# Side-chain replacements in a minibinder against YtfE

The target was the iron-sulfur cluster repair protein YtfE (RIC family), from Actinomycetes.

Target sequence: MDQIAAFGTQLIEVHDWLRGELERLRQDLASGGRPADLRAHCLAFCTAVTRHHTGEDGVAFPALAERHPELRPVIAQLEEDHQLVAHLLERIESLDGSDPEAALSELDGLTAILESHFTFEERKIVAALDALDLPEWRDQRPDYLVRGGS

Starting binder: MTLSEAEFVAAALQRRLAALYDDIRETEEEIGEANSPELERELSEQLSERIQFRKFFKNFLKEVEAMRKAQ

The predicted pose of the binder on its target:
């Protein structure tokens, strides 16, 4: 029970942490700075998002789809969202930090997609987890549920 | 953007947009059934945000489709 509720809570906590990291990156870009420092910050954020989604795609989503076939269409949508996000992250990763306004423009698009994705996931997956008992989940703590690789 | 990337992005955006339309509909229903002013206000703020995202997705999809068709 606590592990299942903690999984839903941990998912929301990871999403809230990523929301905060996105805002910090936006502030850093808006304030300007050395291009290499701004580029490093962009890459760190992209790595954090990628790590979160890779953990979901590789561990959590397959387990949920096996246990709850009724969630498979939702999971497929979430996986497709991750590929769309990965495309946008690649655009951000290709920036060299010398044009912060270009990076901020890319972040605006990423923000809209990530926020829609996070709220959809939270509404569809967290509610299902709260309604179901997943004992196997309690023994698995994928990297996507651990903030920034602790 | 390559033609293959534009095709993928357009399809992904269409599906994300469809899910957002469903989420908007569900949120509107929840507002209609809200039993407190505080909950109604919270749901209305969420709805406003989702409507702004819908506008962004529709514009982005239009741009991606234009790139795809120009190929």
């Amino acid at each position: 029970m606590d592990q299942i509720a903690a999984f839903g809570t941990q998912l929301i906590e990871v999403h809230d942490w990523l929301r905060g990291e996105l805002e910090r990156l936006r502030q850093d870009l808006a304030s300007g700075g050395r291009p290499a420092d701004l580029r490093a910050h962009c890459l760190a954020f992209c790595t954090a998002v990628t790590r979160h989604h890779t953990g979901e795609d590789g561990v959590a989503f397959p387990a949920l789809a096996e246990r709850h076939p009724e969630l498979r269409p939702v999971i497929a949508q979430l996986e497709e969202d991750h590929q769309l996000v990965a495309h946008l992250l690649e655009r951000i990763e290709s920036l060299d930090g010398s044009d912060p306004e270009a990076a901020l423009s890319e972040l605006d698009g990423l923000t809209a997609i990530l926020e829609s994705h996070f709220t959809f996931e939270e509404r569809k997956i967290v509610a299902a987890l709260d309604a179901l008992d997943l004992p196997e989940w309690r023994d698995q703590r994928p990297d996507y549920l651990v903030r920034g690789g602790s | 953007m390559t033609l293959s990337e534009a095709e993928f992005v357009a399809a992904a955006l269409q599906r994300r947009l469809a899910a957002l339309y469903d989420d908007i509909r569900e949120t509107e229903e929840e507002i209609g059934e809200a039993n407190s002013p505080e909950l109604e206000r919270e749901l209305s703020e969420q709805l406003s945000e989702r409507i702004q995202f819908r506008k962004f997705f529709k514009n982005f999809l239009k741009e991606v489709e234009a790139m795809r068709k120009a190929q």

All structures and binding outcomes here were computer predictions, not measurements.

## Trial 1: L13G and E63K

With L13G and E63K, the binder was predicted to bind better than the starting design. On its first helix, L13 had rested against target L84, which glycine only grazed. On its second, E63 had lacked a steady partner, whereas lysine hydrogen-bonded to target S105. The new bond may have helped, as may the reduced bulk, but neither replacement was tested alone. This design became the baseline.

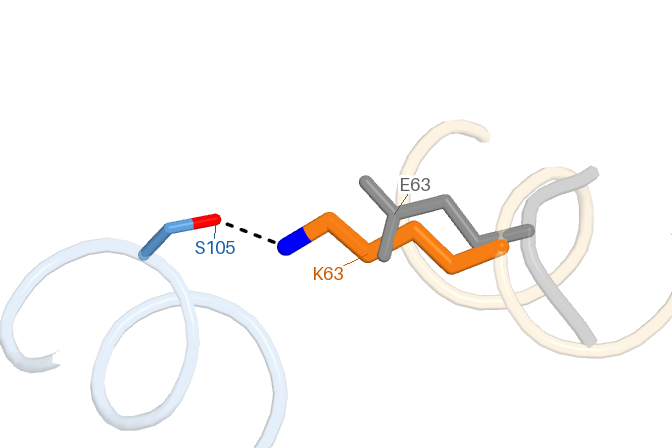
E63K beside target S105, with the old binder laid onto the new pose, the old side chain gray, the new one orange and target residues blue. The close-ups each come from a single predicted structure, whose polar contacts are dashed; the text counts only contacts that most of the models share.

## Trial 2: V9Q and A12V

V9Q and A12V, both on the first helix, left predicted binding about the same. Glutamine kept V9's contact with target L84 but lost H87, while valine, like A12, lay against target E80 and L84. Binder R15 gained contacts with target Q77 and D81, to no net benefit. The baseline stayed.

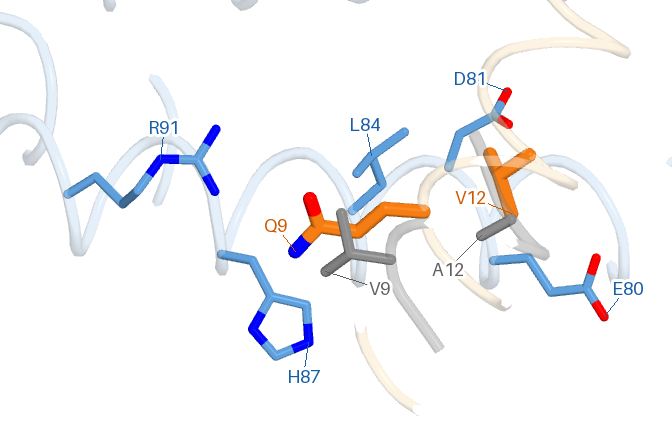
A12V and V9Q with target E80, D81, L84, H87 and R91.

## Trial 3: F53Y and F60Y

The predicted effect of F53Y and F60Y was negative. Each added a hydroxyl to a ring on the second helix. Y53 kept target A112 and E115 but lost T111, and Y60 kept target L88 but traded I113 for G109. A hydroxyl may have fitted poorly against the greasy L88 and I113, although either replacement could have been responsible. Neither was kept.

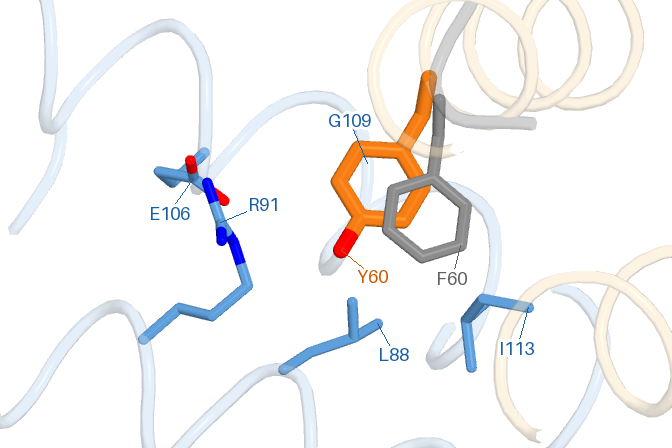
F60Y among target L88, R91, E106, G109 and I113.

## Trial 4: D23L and F57I

D23L and F57I brought a large predicted gain. On the first helix, D23 had formed a salt bridge with target R123; leucine instead nestled against both T119 and R123. Threonine's methyl group and arginine's carbon chain offer nonpolar surface, and covering it may have been worth more than the charge pair.

On the second helix, I57 touched target A112 and I113, just as F57 had. It might have fitted them more comfortably, so the credit could not be divided. Both replacements entered the baseline.

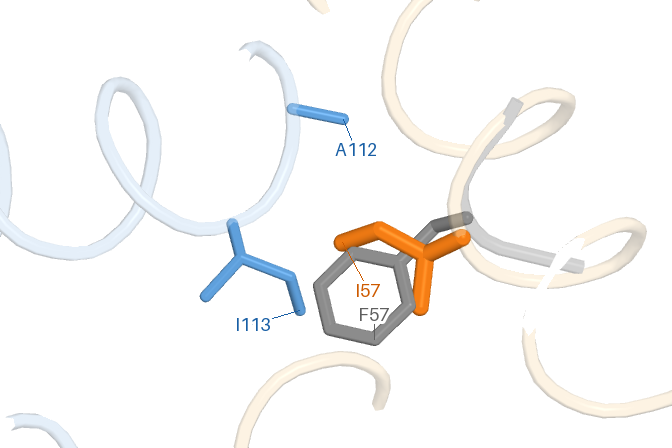
F57I beside target A112 and I113.

## Trial 5: E5K and E26V

The modelled interaction got weaker with E5K and E26V, toward opposite ends of the first helix. K5 stayed against target H87 and added a salt bridge to target E90. E26 had paired with target R123, whereas valine found no lasting partner. Losing the acid near a basic part of the target may have outweighed the new bridge. Both replacements were dropped.

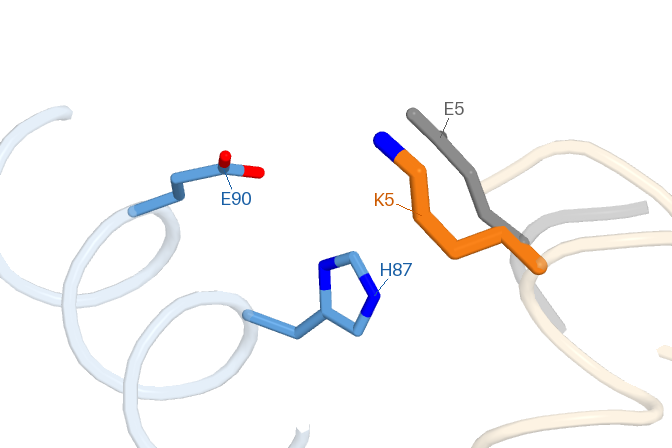
E5K with target H87 and E90.

## Trial 6: R16V and F56N

R16V with F56N produced a large predicted loss. In the baseline, R16 reached from the first helix to form a salt bridge with target D81, hydrogen-bond to S116 and lie against I113 and F120. F56, on the second helix, touched target D108 and A112. The variant could not be placed reliably, so its contacts were unknown. Valine lacks arginine's reach, charge and hydrogen-bond donors, which suggested a cause without isolating it. The baseline stood.

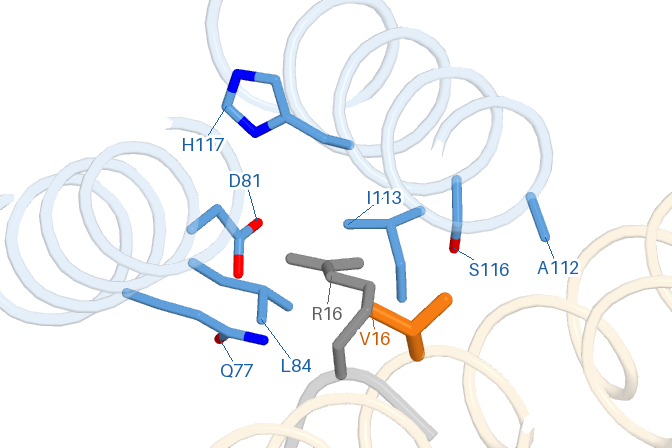
R16V with target Q77, D81, L84, A112, I113, S116 and H117.

## Trial 7: A12E and R16M

A binder carrying A12E and R16M was predicted to bind far worse, and it was discarded. Again, no dependable arrangement of the complex emerged. Methionine is long but could not have supplied R16's salt bridge to target D81. Glutamate, meanwhile, put bulk and negative charge where A12 had sat against target E80 and L84. Either could have done the damage.

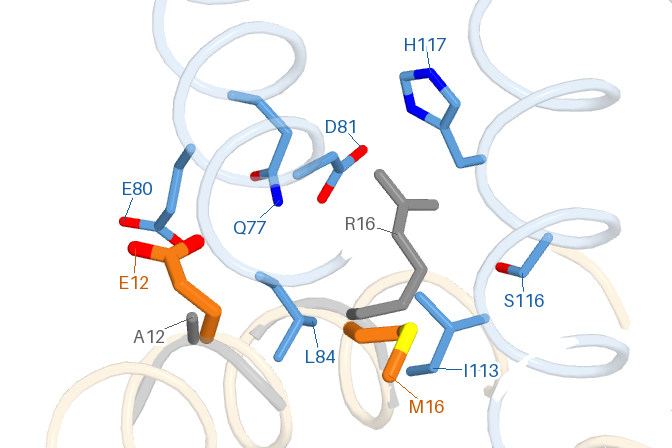
R16M and A12E, laid onto the earlier design's pose, with target residues including E80, D81, L84 and S116.

## Trial 8: G13A, R15I and K63A

Together, G13A, R15I and K63A had a strongly negative predicted effect. They removed the side chains behind R15's salt bridge to target E80 and K63's hydrogen bond to target S105, and added a methyl group where G13 had skimmed target L84. With the variant's placement uncertain, these remained only possible causes. None of the replacements was retained.

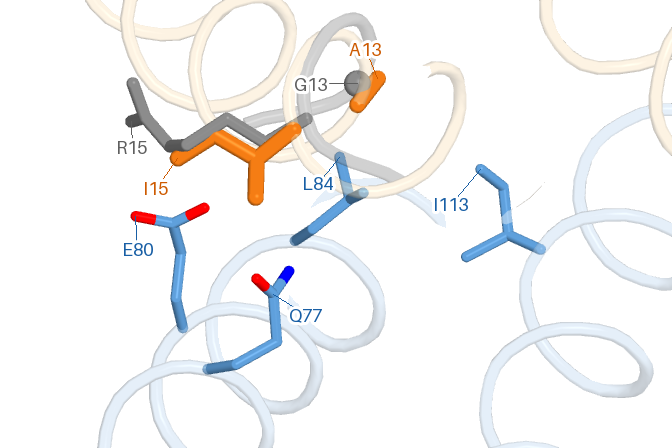
R15I and G13A, laid onto the earlier design's pose, with target Q77, E80, L84 and I113.

## Trial 9: T27V, R50M and F53Q

With T27V, R50M and F53Q, the modelled interaction got stronger. On the second helix, R50 had held a positive charge near target R123; neutral methionine instead settled against target T119. Q53 gave up the ring's contacts with target T111 and A112, kept E115 and hydrogen-bonded to T119. On the first helix, V27 just brushed target R123, where threonine had made no steady contact.

Less repulsion and a better fit around target T119 were plausible reasons, though their shares were unknown. All three replacements joined the baseline.

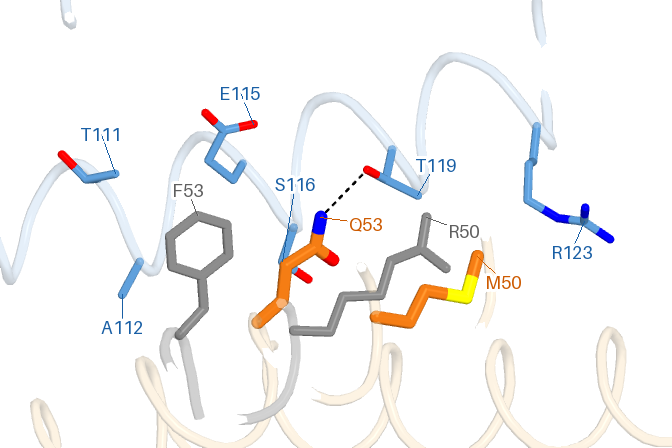
F53Q and R50M with target T111, A112, E115, S116, T119 and R123.

## Trial 10: E5Q and E29R

The predicted effect of E5Q and E29R, on the first helix, was neutral. Glutamine leaned on target H87 as glutamate had, suggesting that this contact needed no charge. Binder position 29 had no regular partner before or after. Elsewhere, binder E26 regained a bridge to target R123 that had lapsed in trial 9, while binder A19 lost target F120. The baseline was unchanged.

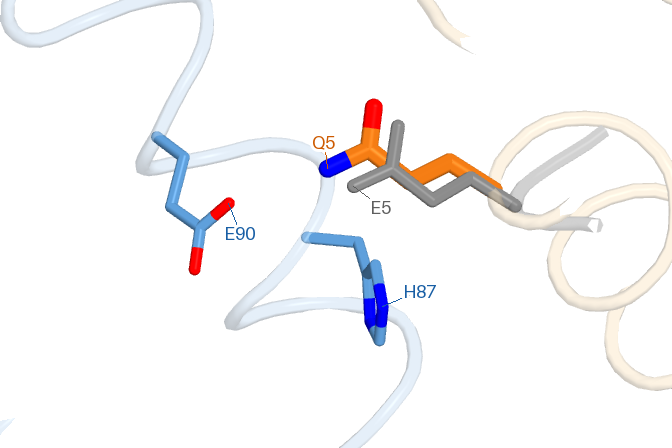
E5Q beside target H87 and E90.

## Trial 11: A34T and S44R

A34T and S44R made no appreciable difference to predicted binding. Position 34 lay in the binder's connecting loop and position 44 on its second helix. Neither engaged the target consistently in either design, which probably explained the tolerance. The pair was not carried forward.

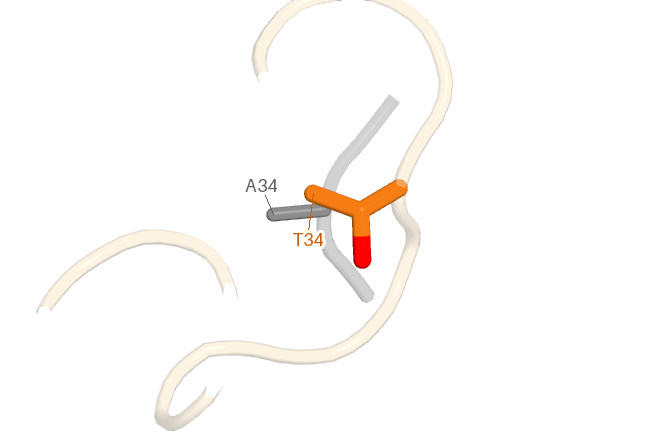
A34T, with no target residue close enough to be drawn.

## Trial 12: S4A, A34T and F56G

The modelled interaction held roughly steady with S4A, A34T and F56G, so the baseline remained. Binder positions 4 and 34 made no persistent contact before or after. F56 had rested on target A112, which glycine scarcely reached. That ring therefore seemed dispensable here, pointing to R16V as the likelier cause of the predicted loss in trial 6, albeit on a different baseline.

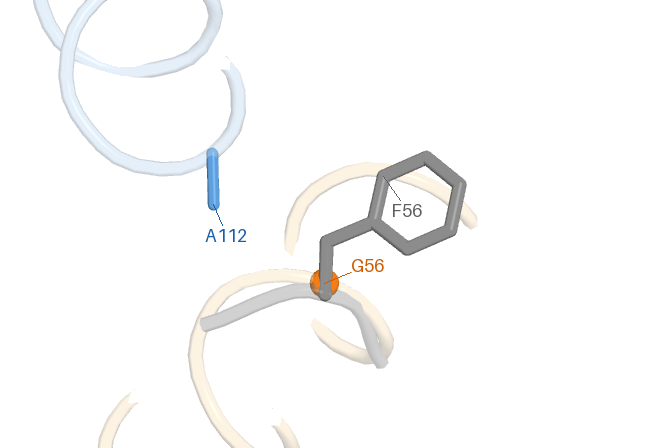
F56G beside target A112.

## Trial 13: E5Y and A19M

E5Y and A19M, both on the first helix, gave a predicted loss. Tyrosine kept target H87 and reached R91, while binder M1 lost its own contact with that arginine. A19 had fitted against target Q77 and F120, but methionine kept only Q77. Either larger side chain may have disturbed the surrounding fit, and both were set aside.

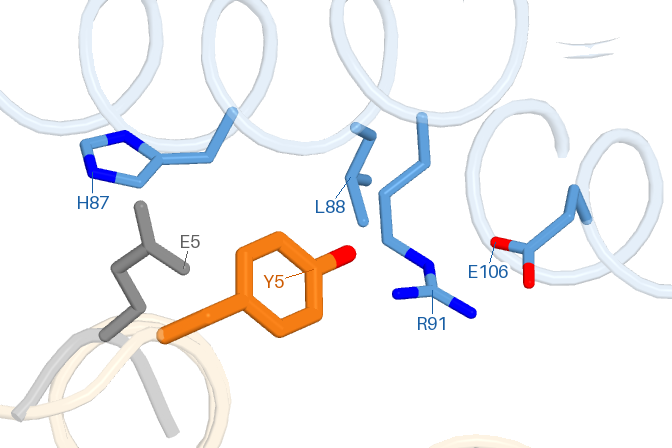
E5Y with target H87, L88, R91 and E106.

## Trial 14: F8L and Q53R

The modelled interaction became much weaker with F8L and Q53R. On the first helix, F8 had spanned target Q83, L84 and H87; leucine reached only H87. Nearby, binder V9 lost target L84 and binder A12 lost target E80. On the second helix, R53 gained a salt bridge with target E115 but lacked the hydrogen bond to T119. Removing the ring may have loosened the first helix's seating. Neither replacement was adopted.

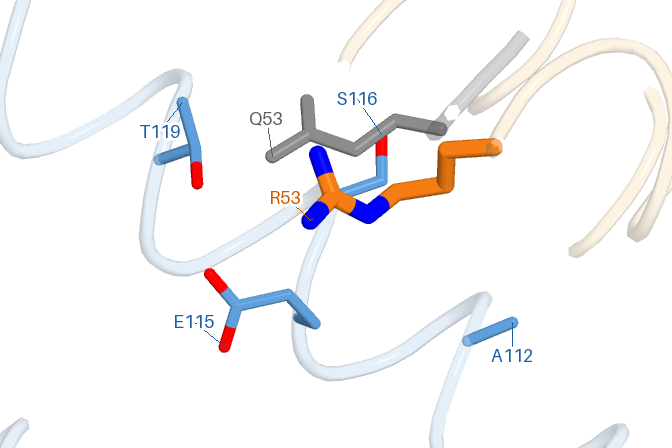
Q53R with target A112, E115, S116 and T119.

## Trial 15: F8H and Q53R

Pairing F8H with Q53R also gave a large predicted loss, leaving the baseline in place. Histidine touched only target H87. This time R53 both bridged to target E115 and hydrogen-bonded to T119, so losing that bond could not explain both results. Binder M50, however, lost its contact with target T119. Reduced packing at binder position 8 fitted both trials, but so did a penalty from the shared arginine.

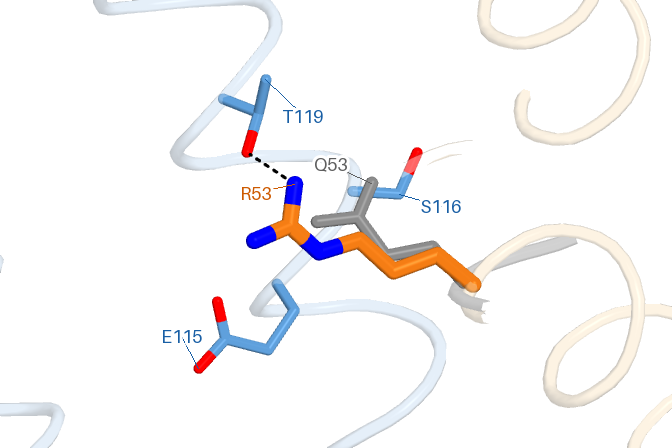
Q53R with target E115, S116 and T119.

## Trial 16: A19K and M50R

With A19K and M50R, the design was predicted to bind worse and was not kept. Lysine preserved A19's contacts with target Q77 and F120. Restoring R50 gave up the packing against target T119 and returned a positive charge beside target R123, which lost its hydrogen bond with binder Q46. Repulsion was an explanation consistent with trial 9, although K19 might also have contributed.

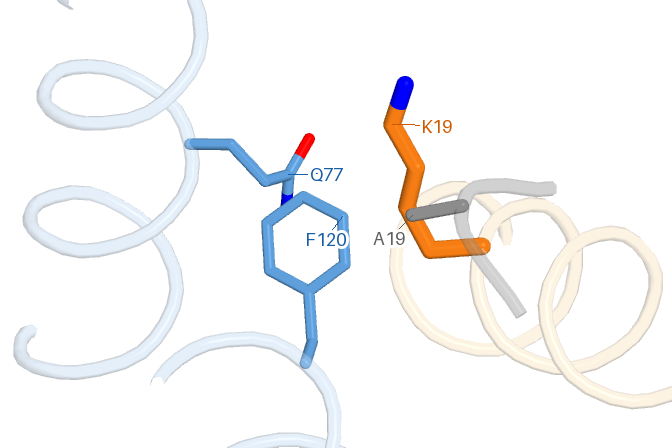
A19K beside target Q77 and F120.

## The design with L13G, D23L, T27V, R50M, F53Q, F57I and E63K

The best design overall came from trial 9 and included the replacements from trials 1 and 4. It was predicted to bind far better than the start, with a confidently modelled interface.

Final binder: MTLSEAEFVAAAGQRRLAALYDLIREVEEEIGEANSPELERELSEQLSEMIQQRKFIKNFLKKVEAMRKAQ

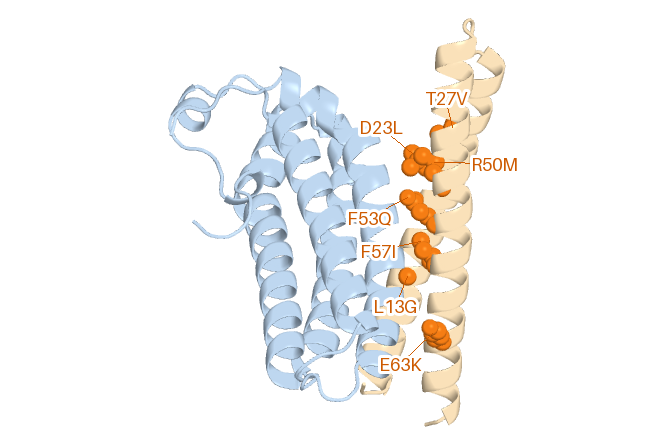
The whole final complex, with the target pale blue, the binder pale orange and side chains that differ from the start as orange spheres.

## What the predictions favored

Because replacements came in groups, preferences at single positions remained inferences. On the binder's first helix, the predictions favored keeping aromatic F8 across target Q83, L84 and H87, and basic R15 and R16 opposite target E80 and D81, with R16 also hydrogen-bonding to target S116. Small nonpolar side chains suited binder positions 12 and 19.

Around target T119 and R123, they favored nonpolar L23 and M50 and the neutral hydrogen bonder Q53, with the binder's acidic E26 and E30 pairing with target K124 and R123. Further along the second helix, hydrophobic I57 and F60 together covered target L88, G109, A112 and I113.

The predictions disfavored combinations that replaced binder F8, R15, R16 or E26, put an acid at 12, enlarged 19, placed arginine at 50 or 53, or put tyrosines at 53 and 60. They gave little reason to alter positions outside the interface, and an added salt bridge did not ensure a predicted gain.